Designing a minibinder against a DUF2190 family protein

The target, a DUF2190 family protein from Hyphomicrobiales: MRNFIQPGKVITAVAPSGGVVSGGFYKIGAFFGIATTTKAVGENFELDISGGVYELPKTSAEGWAFGDTIYATSGGLMTTVSSGNTKVGTAAAIAANPSGSGLVKLNNNF

The starting binder, 80 residues in three helices: SEELQDIVNLADVLELRMQQGIETERQLRQFRRVIRRLRRLFRRNRRQLSGRQQRRYRRVIAESRRYYRRMAREVARANQ

Backbone model:
């Protein structure tokens, strides 16, 4: 049988200052992904690092083309600006300029 | 490597877009650019991919090119 569904990969991390909210994007050390639980600062939470397509907050005054490389700022906003930011994925759709969110296919940790 | 991750992502977003559809000429043009980029990265990196991966990416590229041509004909017809 061909493995059609890639197993999800979730790690346990410590919630940073401000805590985490389920569905939110977080960078924890060398990992980044989507929180699967809501937790207060200092509590253990689960971070899904397997990738996937998510609608995520973005830098407002910025348009995206389909297929653009997407980075995360230190504050966790999606942007097409590479300098000083972490490469996290690929734009899965056009995003208007301005717009508050965009579709991102996040990198897989394989 | 970053290029291998880009191949995975580009193949995934092409498949997703084909499932969700293309509504505008701008989306169609950008879809074509992504196909071209995937093809270039695939050719540059194919020796780093397993046989299964190579078959997948060749299939995605072929499917995407067929889809592009069908949508391009539909756009051309609508503009006449």
């Amino acid at each position: 049988m061909r493995n059609f569904i890639q197993p999800g990969k979730v790690i346990t991390a410590v919630a940073p200052s401000g805590g985490v909210v389920s569905g939110g994007f977080y960078k924890i050390g060398a990992f980044f992904g989507i929180a699967t639980t809501t937790k207060a600062v200092g509590e253990n939470f689960e971070l899904d690092i397997s990738g996937g397509v998510y609608e995520l907050p973005k830098t407002s005054a910025e348009g995206w083309a389909f297929g653009d490389t997407i980075y995360a700022t230190s504050g966790g906003l999606m942007t097409t600006v590479s300098s000083g930011n972490t490469k996290v994925g690929t734009a899965a759709a056009i995003a208007a300029n301005p717009s508050g969110s965009g579709l991102v296919k996040l990198n897989n940790n394989f | 490597s970053e290029e291998l991750q880009d191949i995975v992502n580009l193949a995934d977003v092409l498949e997703l877009r084909m499932q969700q559809g293309i509504e505008t000429e701008r989306q169609l043009r950008q879809f074509r650019r992504v196909i071209r980029r995937l093809r270039r990265l695939f050719r540059r990196n194919r020796r780093q991919l397993s046989g299964r991966q190579q078959r997948r990416y060749r299939r995605v590229i072929a499917e995407s090119r067929r889809y592009y041509r069908r949508m391009a004909r539909e756009v051309a017809r609508a503009n006449q």

The site combined target strands, carrying V53, K87, T90 and K105, with target loops, carrying A65, F66, A92, I94, N107 and N108. From here on, target residues are labelled as such, and all others belong to the binder. In helix 1, Q5 and N9 made hydrogen bonds, while D6 and D12 formed salt bridges with target K87 and K105, respectively. V13, L14 and R17 packed around target F66, joined by F31 and V34 of helix 2.

Each step edited the current lead, the best design up to that point. All structures and effects on binding came from computation, not experiment.

1. The first step changed R to Q at position 17, in helix 1, where the arginine lay against target F66. Predicted affinity turned out higher, and the variant became the current lead. Q17 still rested on the same ring, so the contacts did not explain the gain. A shorter, neutral side chain may simply have been easier to accommodate beside an aromatic group.

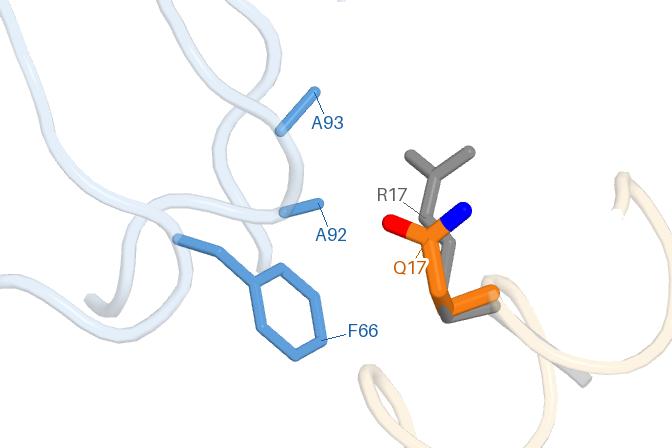
R to Q at position 17, with the old side chain in gray, the new one in orange and target F66, A92 and A93 in blue. The close-ups each come from a single predicted structure, whose polar contacts are dashed; the text goes by what most predictions agree on, which may be fewer bonds.

2. The edit was R to D at position 37, in helix 2, where the arginine hydrogen-bonded to the backbone of target G67. The variant was predicted to bind far less strongly than the current lead and was dropped. D37 made no stable contact, and the binder shifted, losing a hydrogen bond from Q5 to target N108 and the packing of N9 and L16 against target T90 and V53. Aspartate is short and cannot donate to a backbone carbonyl, so the edit probably removed a tether that oriented the binder.

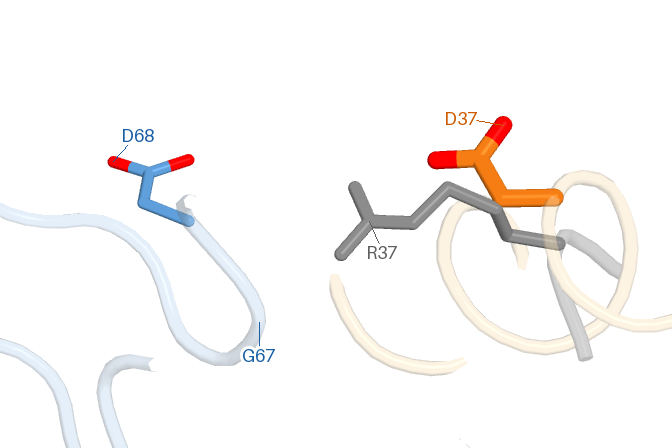
R to D at position 37, with target G67 and D68.

3. This step combined L to F at position 16, Q to R at position 48 and V to I at position 75. L16 touched target V53, while the other two, in helices 2 and 3, had no regular partner on the target. Predicted affinity stayed about level, and the current lead was kept. F16 reached target A92 and L103 as well as V53, and R48 and I75 remained out of contact. Broader hydrophobic packing thus brought no evident benefit in this combination.

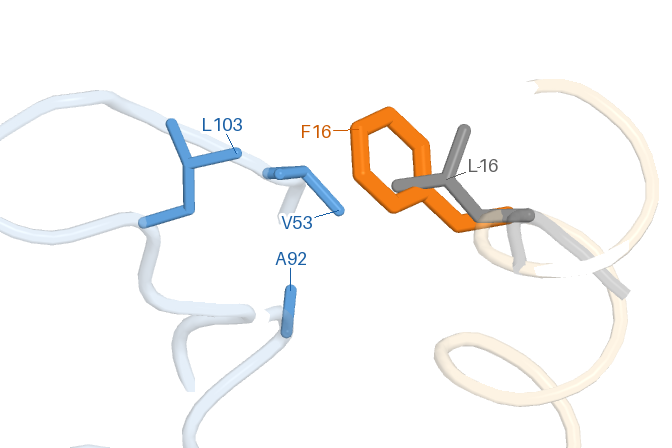
L to F at position 16, with target V53, A92 and L103.

4. The edits were D to G at position 12, R to M at position 26 and Q to M at position 30. D12 had paired with target K105, and R26 had leaned on target I94. Q30 had packed against target A65 and I94 and hydrogen-bonded to the backbone of target F66. This binder was predicted to hold the target far more loosely and was discarded. It could not be placed reliably on the target. A missing salt bridge, a missing hydrogen bond and a helix-weakening glycine were all plausible causes, but none was isolated.

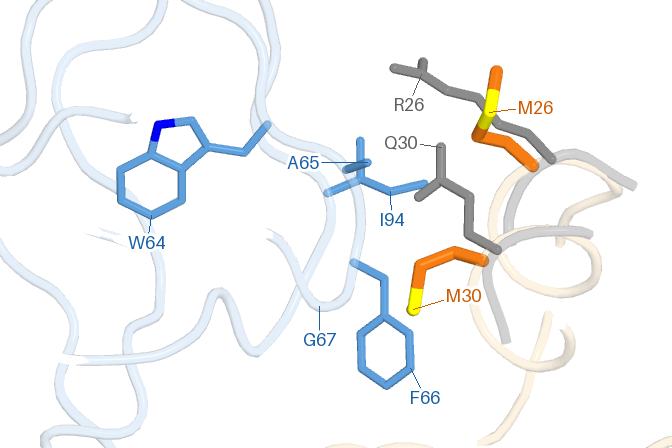
Q to M at position 30 and R to M at position 26, overlaid on the earlier pose, with target W64, A65, F66, G67 and I94.

5. Near the start of helix 1, E to H at position 2 replaced a residue that only grazed target K87. The edit was predicted to reduce affinity and was not kept. H2 grazed the same lysine, and Q5 lost a hydrogen bond to target N108. The glutamate may have helped through charge attraction, which does not require close contact.

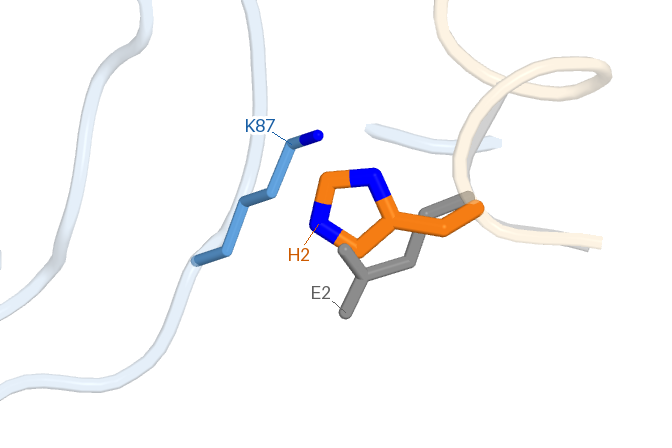
E to H at position 2, with target K87.

6. In helix 3, A to R at position 78 altered a residue with no lasting target contact. The modelled complex was about as tight as before, and the current lead stood. R78 also stayed clear of the target, which probably explained why the added size and charge mattered so little.

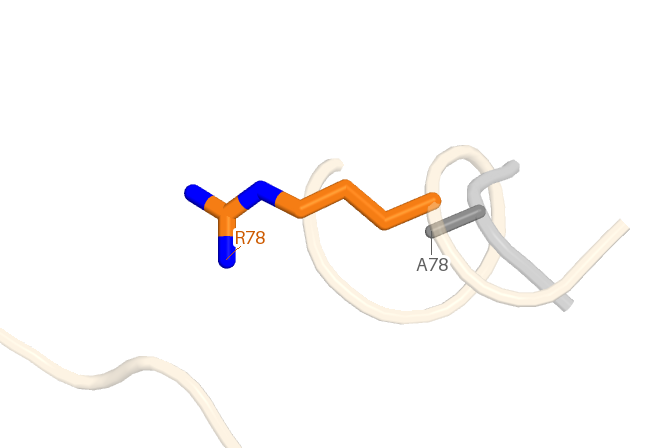
A to R at position 78, with no target residue near enough to draw.

7. Here L to F at position 16 came with E to I at position 23 and Q to E at position 27. L16 contacted target V53, the loop residue E23 lay off the interface, and Q27 brushed target I94. Predicted affinity came out essentially unchanged, and the edits were not carried forward. F16 again covered target V53, A92 and L103, E27 settled against target I94, and I23 found no partner. The extra contacts did not translate into a computed advantage.

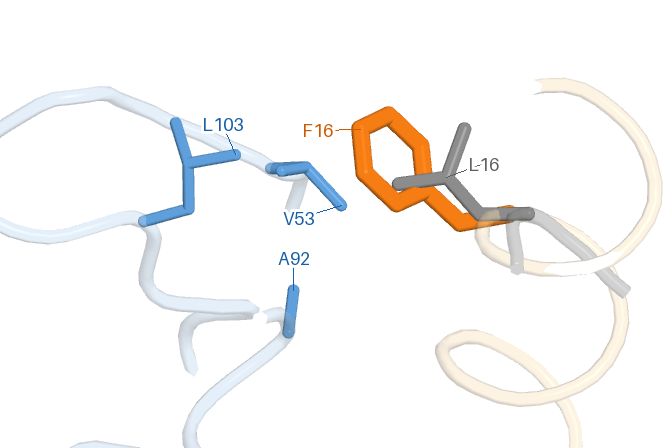
L to F at position 16, shown beside target V53, A92 and L103.

8. Helix 1 received E to D at position 2, D to M at position 6 and L to E at position 10. D6 had formed the salt bridge with target K87, which E2 just reached, and L10 had skimmed target G67 and T90. The variant was expected to bind much less strongly than the current lead and was set aside. No dependable bound arrangement emerged. Methionine could not preserve the salt bridge, and E10 may have brought a charge into a partly buried spot, though the effects could not be separated.

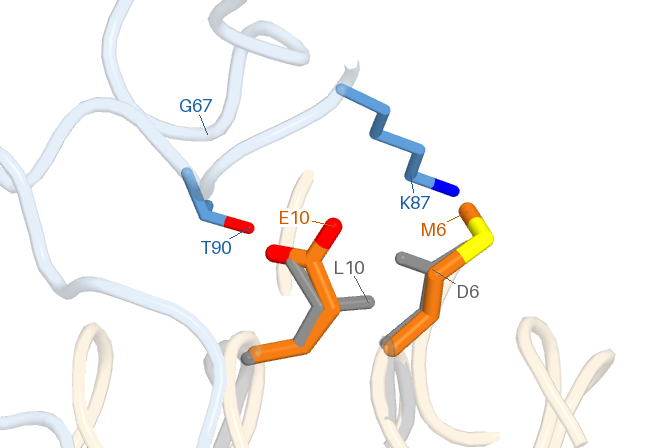
D to M at position 6 and L to E at position 10, overlaid on the earlier pose, with target G67, K87 and T90.

9. This step made E to M at position 2, N to E at position 9 and R to H at position 33. N9 had hydrogen-bonded to target T90, K105 and N107, whereas E2 and R33 only brushed target K87 and A65, respectively. Predicted affinity fell sharply, so the current lead remained. The variant's position on the target was uncertain. Position 9 was the natural suspect, since glutamate is longer than asparagine and lacks its hydrogen-bond donor, but the other edits may have contributed.

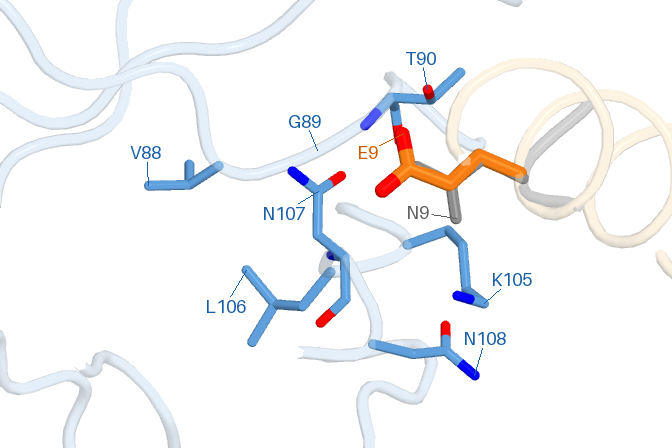
N to E at position 9, overlaid on the earlier pose, with target residues including T90, K105 and N107.

10. The edits were V to E at position 8, N to S at position 9 and Q to S at position 30. V8 had lightly touched target K105 and N108, N9 had linked target T90, K105 and N107, and Q30 had engaged target A65, F66 and I94. The binder was predicted to hold on far more loosely and was dropped. E8 made no stable contact, S9 bonded only to target N107, and S30 merely grazed target F66. Q5 also lost its hydrogen bonds to target N108, and F31 came away from target F66. The serines were probably too short to stand in for the amides.

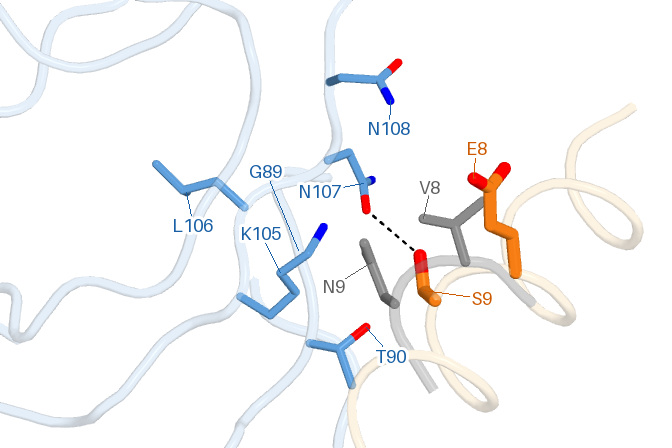
N to S at position 9 and V to E at position 8, with target residues including T90, K105, N107 and N108.

11. This step joined V to Q at position 8, L to F at position 16 and Q to E at position 19. V8 sat at the fringe of target K105 and N108, L16 met target V53, and Q19 had no regular contact. The set was predicted to enhance affinity, and all three edits entered the current lead. Q8 skimmed target N108 and N109, F16 spanned target V53, A92 and L103, and E19 stayed out of contact. Q5 gained a hydrogen bond to the backbone of target N109, which may have helped. No single edit could be credited, particularly as F16 had made the same contacts in steps 3 and 7 without a net gain.

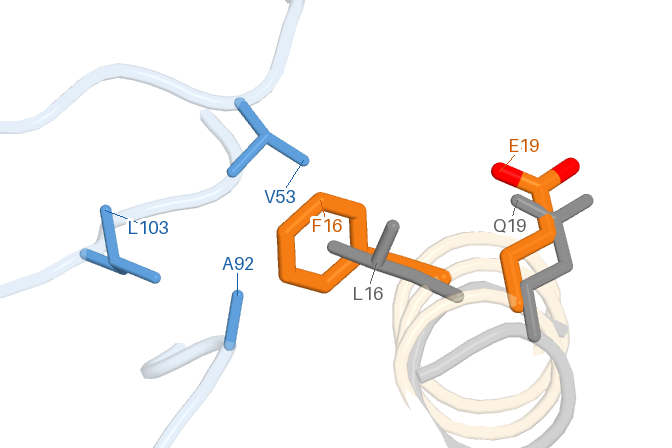
L to F at position 16 and Q to E at position 19, with target V53, A92 and L103.

12. Next came Q to F at position 5, L to V at position 10 and V to A at position 34. Q5 now packed against target N107 and N109 and bonded to the backbones and side chains of target N108 and N109. L10 grazed target G67 and T90, and V34 rested on target F66. The modelled complex was far looser, and the variant was rejected. F5 lay against target F110 instead, V10 lost touch with the target, and A34 still met target F66. Phenylalanine's inability to form the glutamine's hydrogen bonds was a likely factor, perhaps compounded by the two smaller side chains.

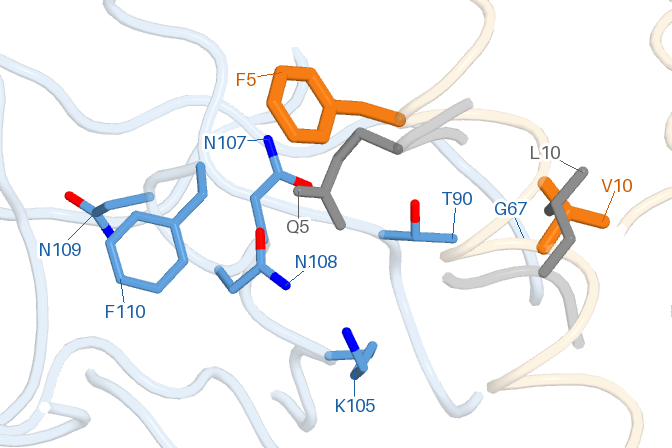
Q to F at position 5 and L to V at position 10, with target residues including G67, T90, N108, N109 and F110.

13. The edits were L to I at position 10, Q to R at position 17 and Q to E at position 27. Q17 lay on target F66, while L10 had glancing contact with target G67 and T90, as did Q27 with target I94. Predicted affinity turned out lower, and the current lead was kept. R17 retained its packing and added a bond to the backbone of target A92, and E27 still brushed target I94. However, I10 fell out of contact, N9 let go of target T90, and Q5 lost its bond to the backbone of target N109. These losses may have outweighed the new bond, and the result agreed with the preference for glutamine in step 1.

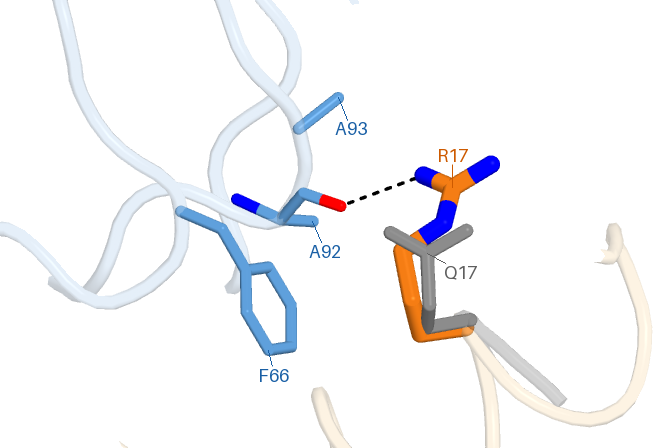
Q to R at position 17, with target F66, A92 and A93.

14. This step combined Q to A at position 8, E to A at position 23 and R to E at position 26. Q8 had just reached target N108 and N109, E23 had no target partner, and R26 had packed against target I94. The variant was predicted to bind far less strongly than the current lead and was discarded. It yielded no trustworthy placement. The modest contacts of the old residues did not readily explain so large a drop.

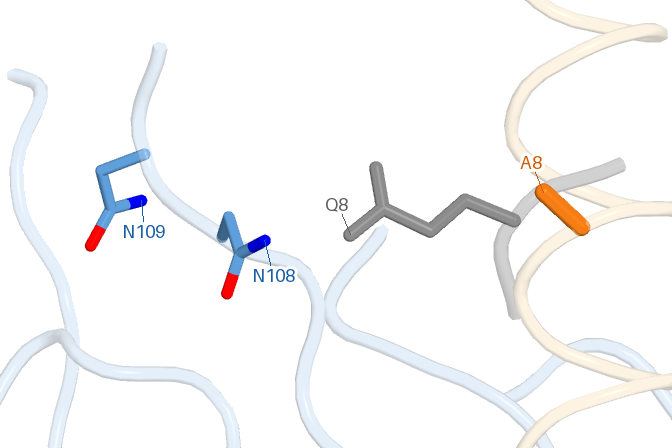
Q to A at position 8, with target N108 and N109.

15. Helix 1 took Q to F at position 5, D to P at position 6 and D to N at position 12. Q5 had bonded to target N108 and N109, and the aspartates had paired with target K87 and K105. Computed affinity was greatly diminished, and none of the edits was kept. The bound geometry could not be settled. Both salt-bridging charges and the glutamine's amide were gone, and proline tends to disrupt a helix, so several causes probably overlapped.

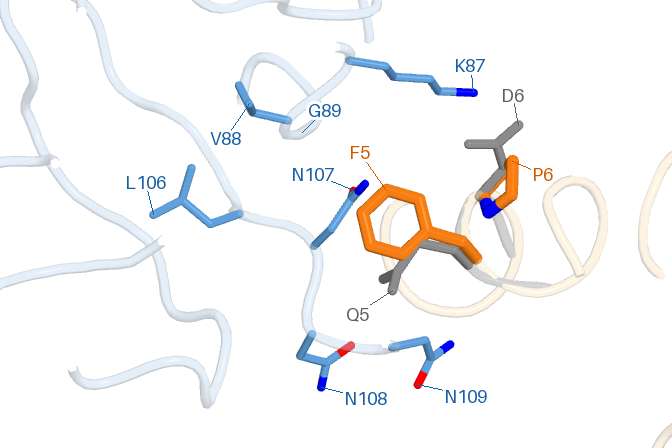
Q to F at position 5 and D to P at position 6, overlaid on the earlier pose, with target residues including K87, N107, N108 and N109.

16. A single edit, Q to L at position 5, replaced the residue that engaged target N107, N108 and N109. The binder was predicted to grip the target more loosely and was not adopted. L5 only brushed target N108, and N9 lost its hydrogen bond and packing with target T90. Leucine is close to glutamine in size but nonpolar, which suggested that this asparagine-rich loop needed a hydrogen-bonding partner.

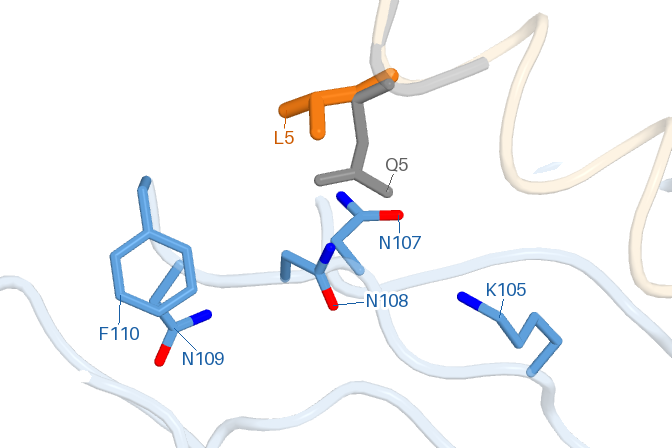
Q to L at position 5, with target K105, N107, N108, N109 and F110.

17. The edits were N to S at position 9, Q to R at position 17 and R to E at position 26. N9 had bonded to target T90, K105 and N107, while Q17 and R26 had rested on target F66 and I94, respectively. The combination was predicted to reduce affinity, leaving the current lead in place. S9 held only target N107, R17 again added a bond to the backbone of target A92, and E26 scarcely reached target I94. Q5 gained a bond to target N107 but lost those to target N108 and the backbone of target N109. A thinner polar network was a plausible cause, although no edit was isolated.

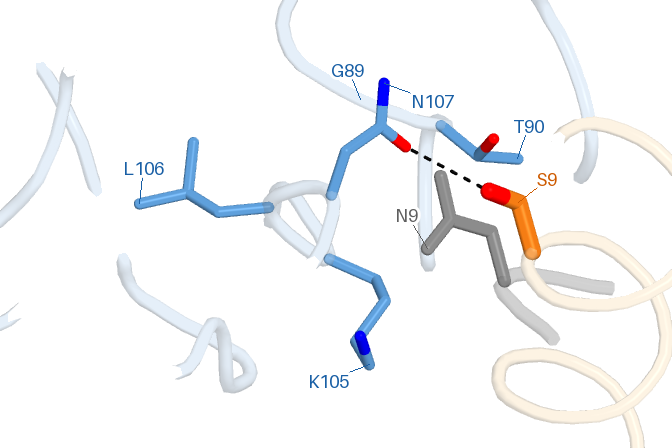
N to S at position 9, with target G89, T90, K105, L106 and N107.

18. The edit V to Q at position 13 replaced a helix 1 residue nestled among target F66, T90, A92 and K105. The complex was predicted to be far looser than with the current lead, and the edit was dropped. No reliable bound structure was obtained. Valine probably suited this compact hollow, where a longer, polar side chain would be crowded and costly to bury.

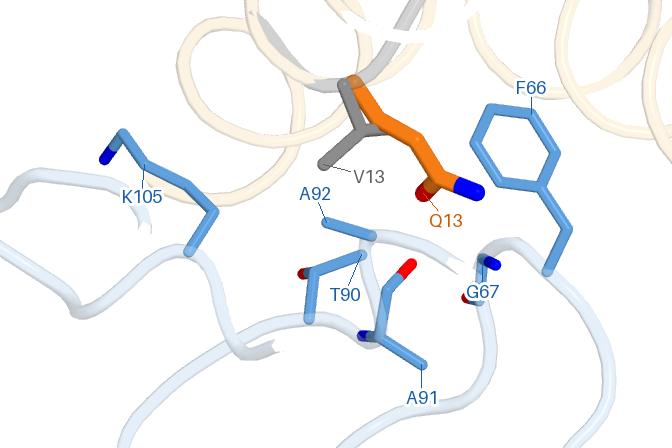
V to Q at position 13, overlaid on the earlier pose, with target F66, G67, T90, A91, A92 and K105.

The best design overall came from step 11: SEELQDIQNLADVLEFQMEQGIETERQLRQFRRVIRRLRRLFRRNRRQLSGRQQRRYRRVIAESRRYYRRMAREVARANQ

It carried V to Q at position 8, L to F at position 16, R to Q at position 17 and Q to E at position 19. Its interface was modelled with confidence, and it was predicted to bind far more strongly than the starting binder.

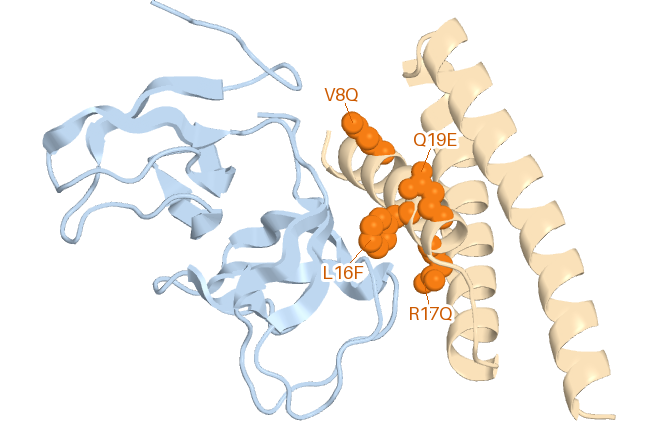
The whole final complex, with the target in pale blue, the binder in pale orange and side chains that differ from the start as orange spheres.

The predictions favored a hydrophobic center flanked by well-placed polar groups. The center called for a compact nonpolar residue at position 13, with L14, F31 and V34 around target F66 and glutamine rather than arginine at position 17. Position 16 accepted leucine or phenylalanine. On one flank, the predictions favored the amides Q5, for target N108 and N109, and N9, for target T90, K105 and N107. They also favored keeping acids at positions 2, 6 and 12 near the target's lysines, although D6 and D12, like N9, were changed only in combinations. On the other flank, R37 and Q30 supplied long hydrogen-bonding side chains for the backbone of target G67 and F66, and R26 covered target I94, with only R37 tested alone.

The changes to avoid were a hydrophobic residue at position 5, a larger polar one at position 13 and a short acid at position 37. Less certainly, the predictions argued against shortening the amides at positions 9 and 30, reversing the charge at position 26, or putting glycine or proline in helix 1. They favored preserving the polar network over simply adding contacts.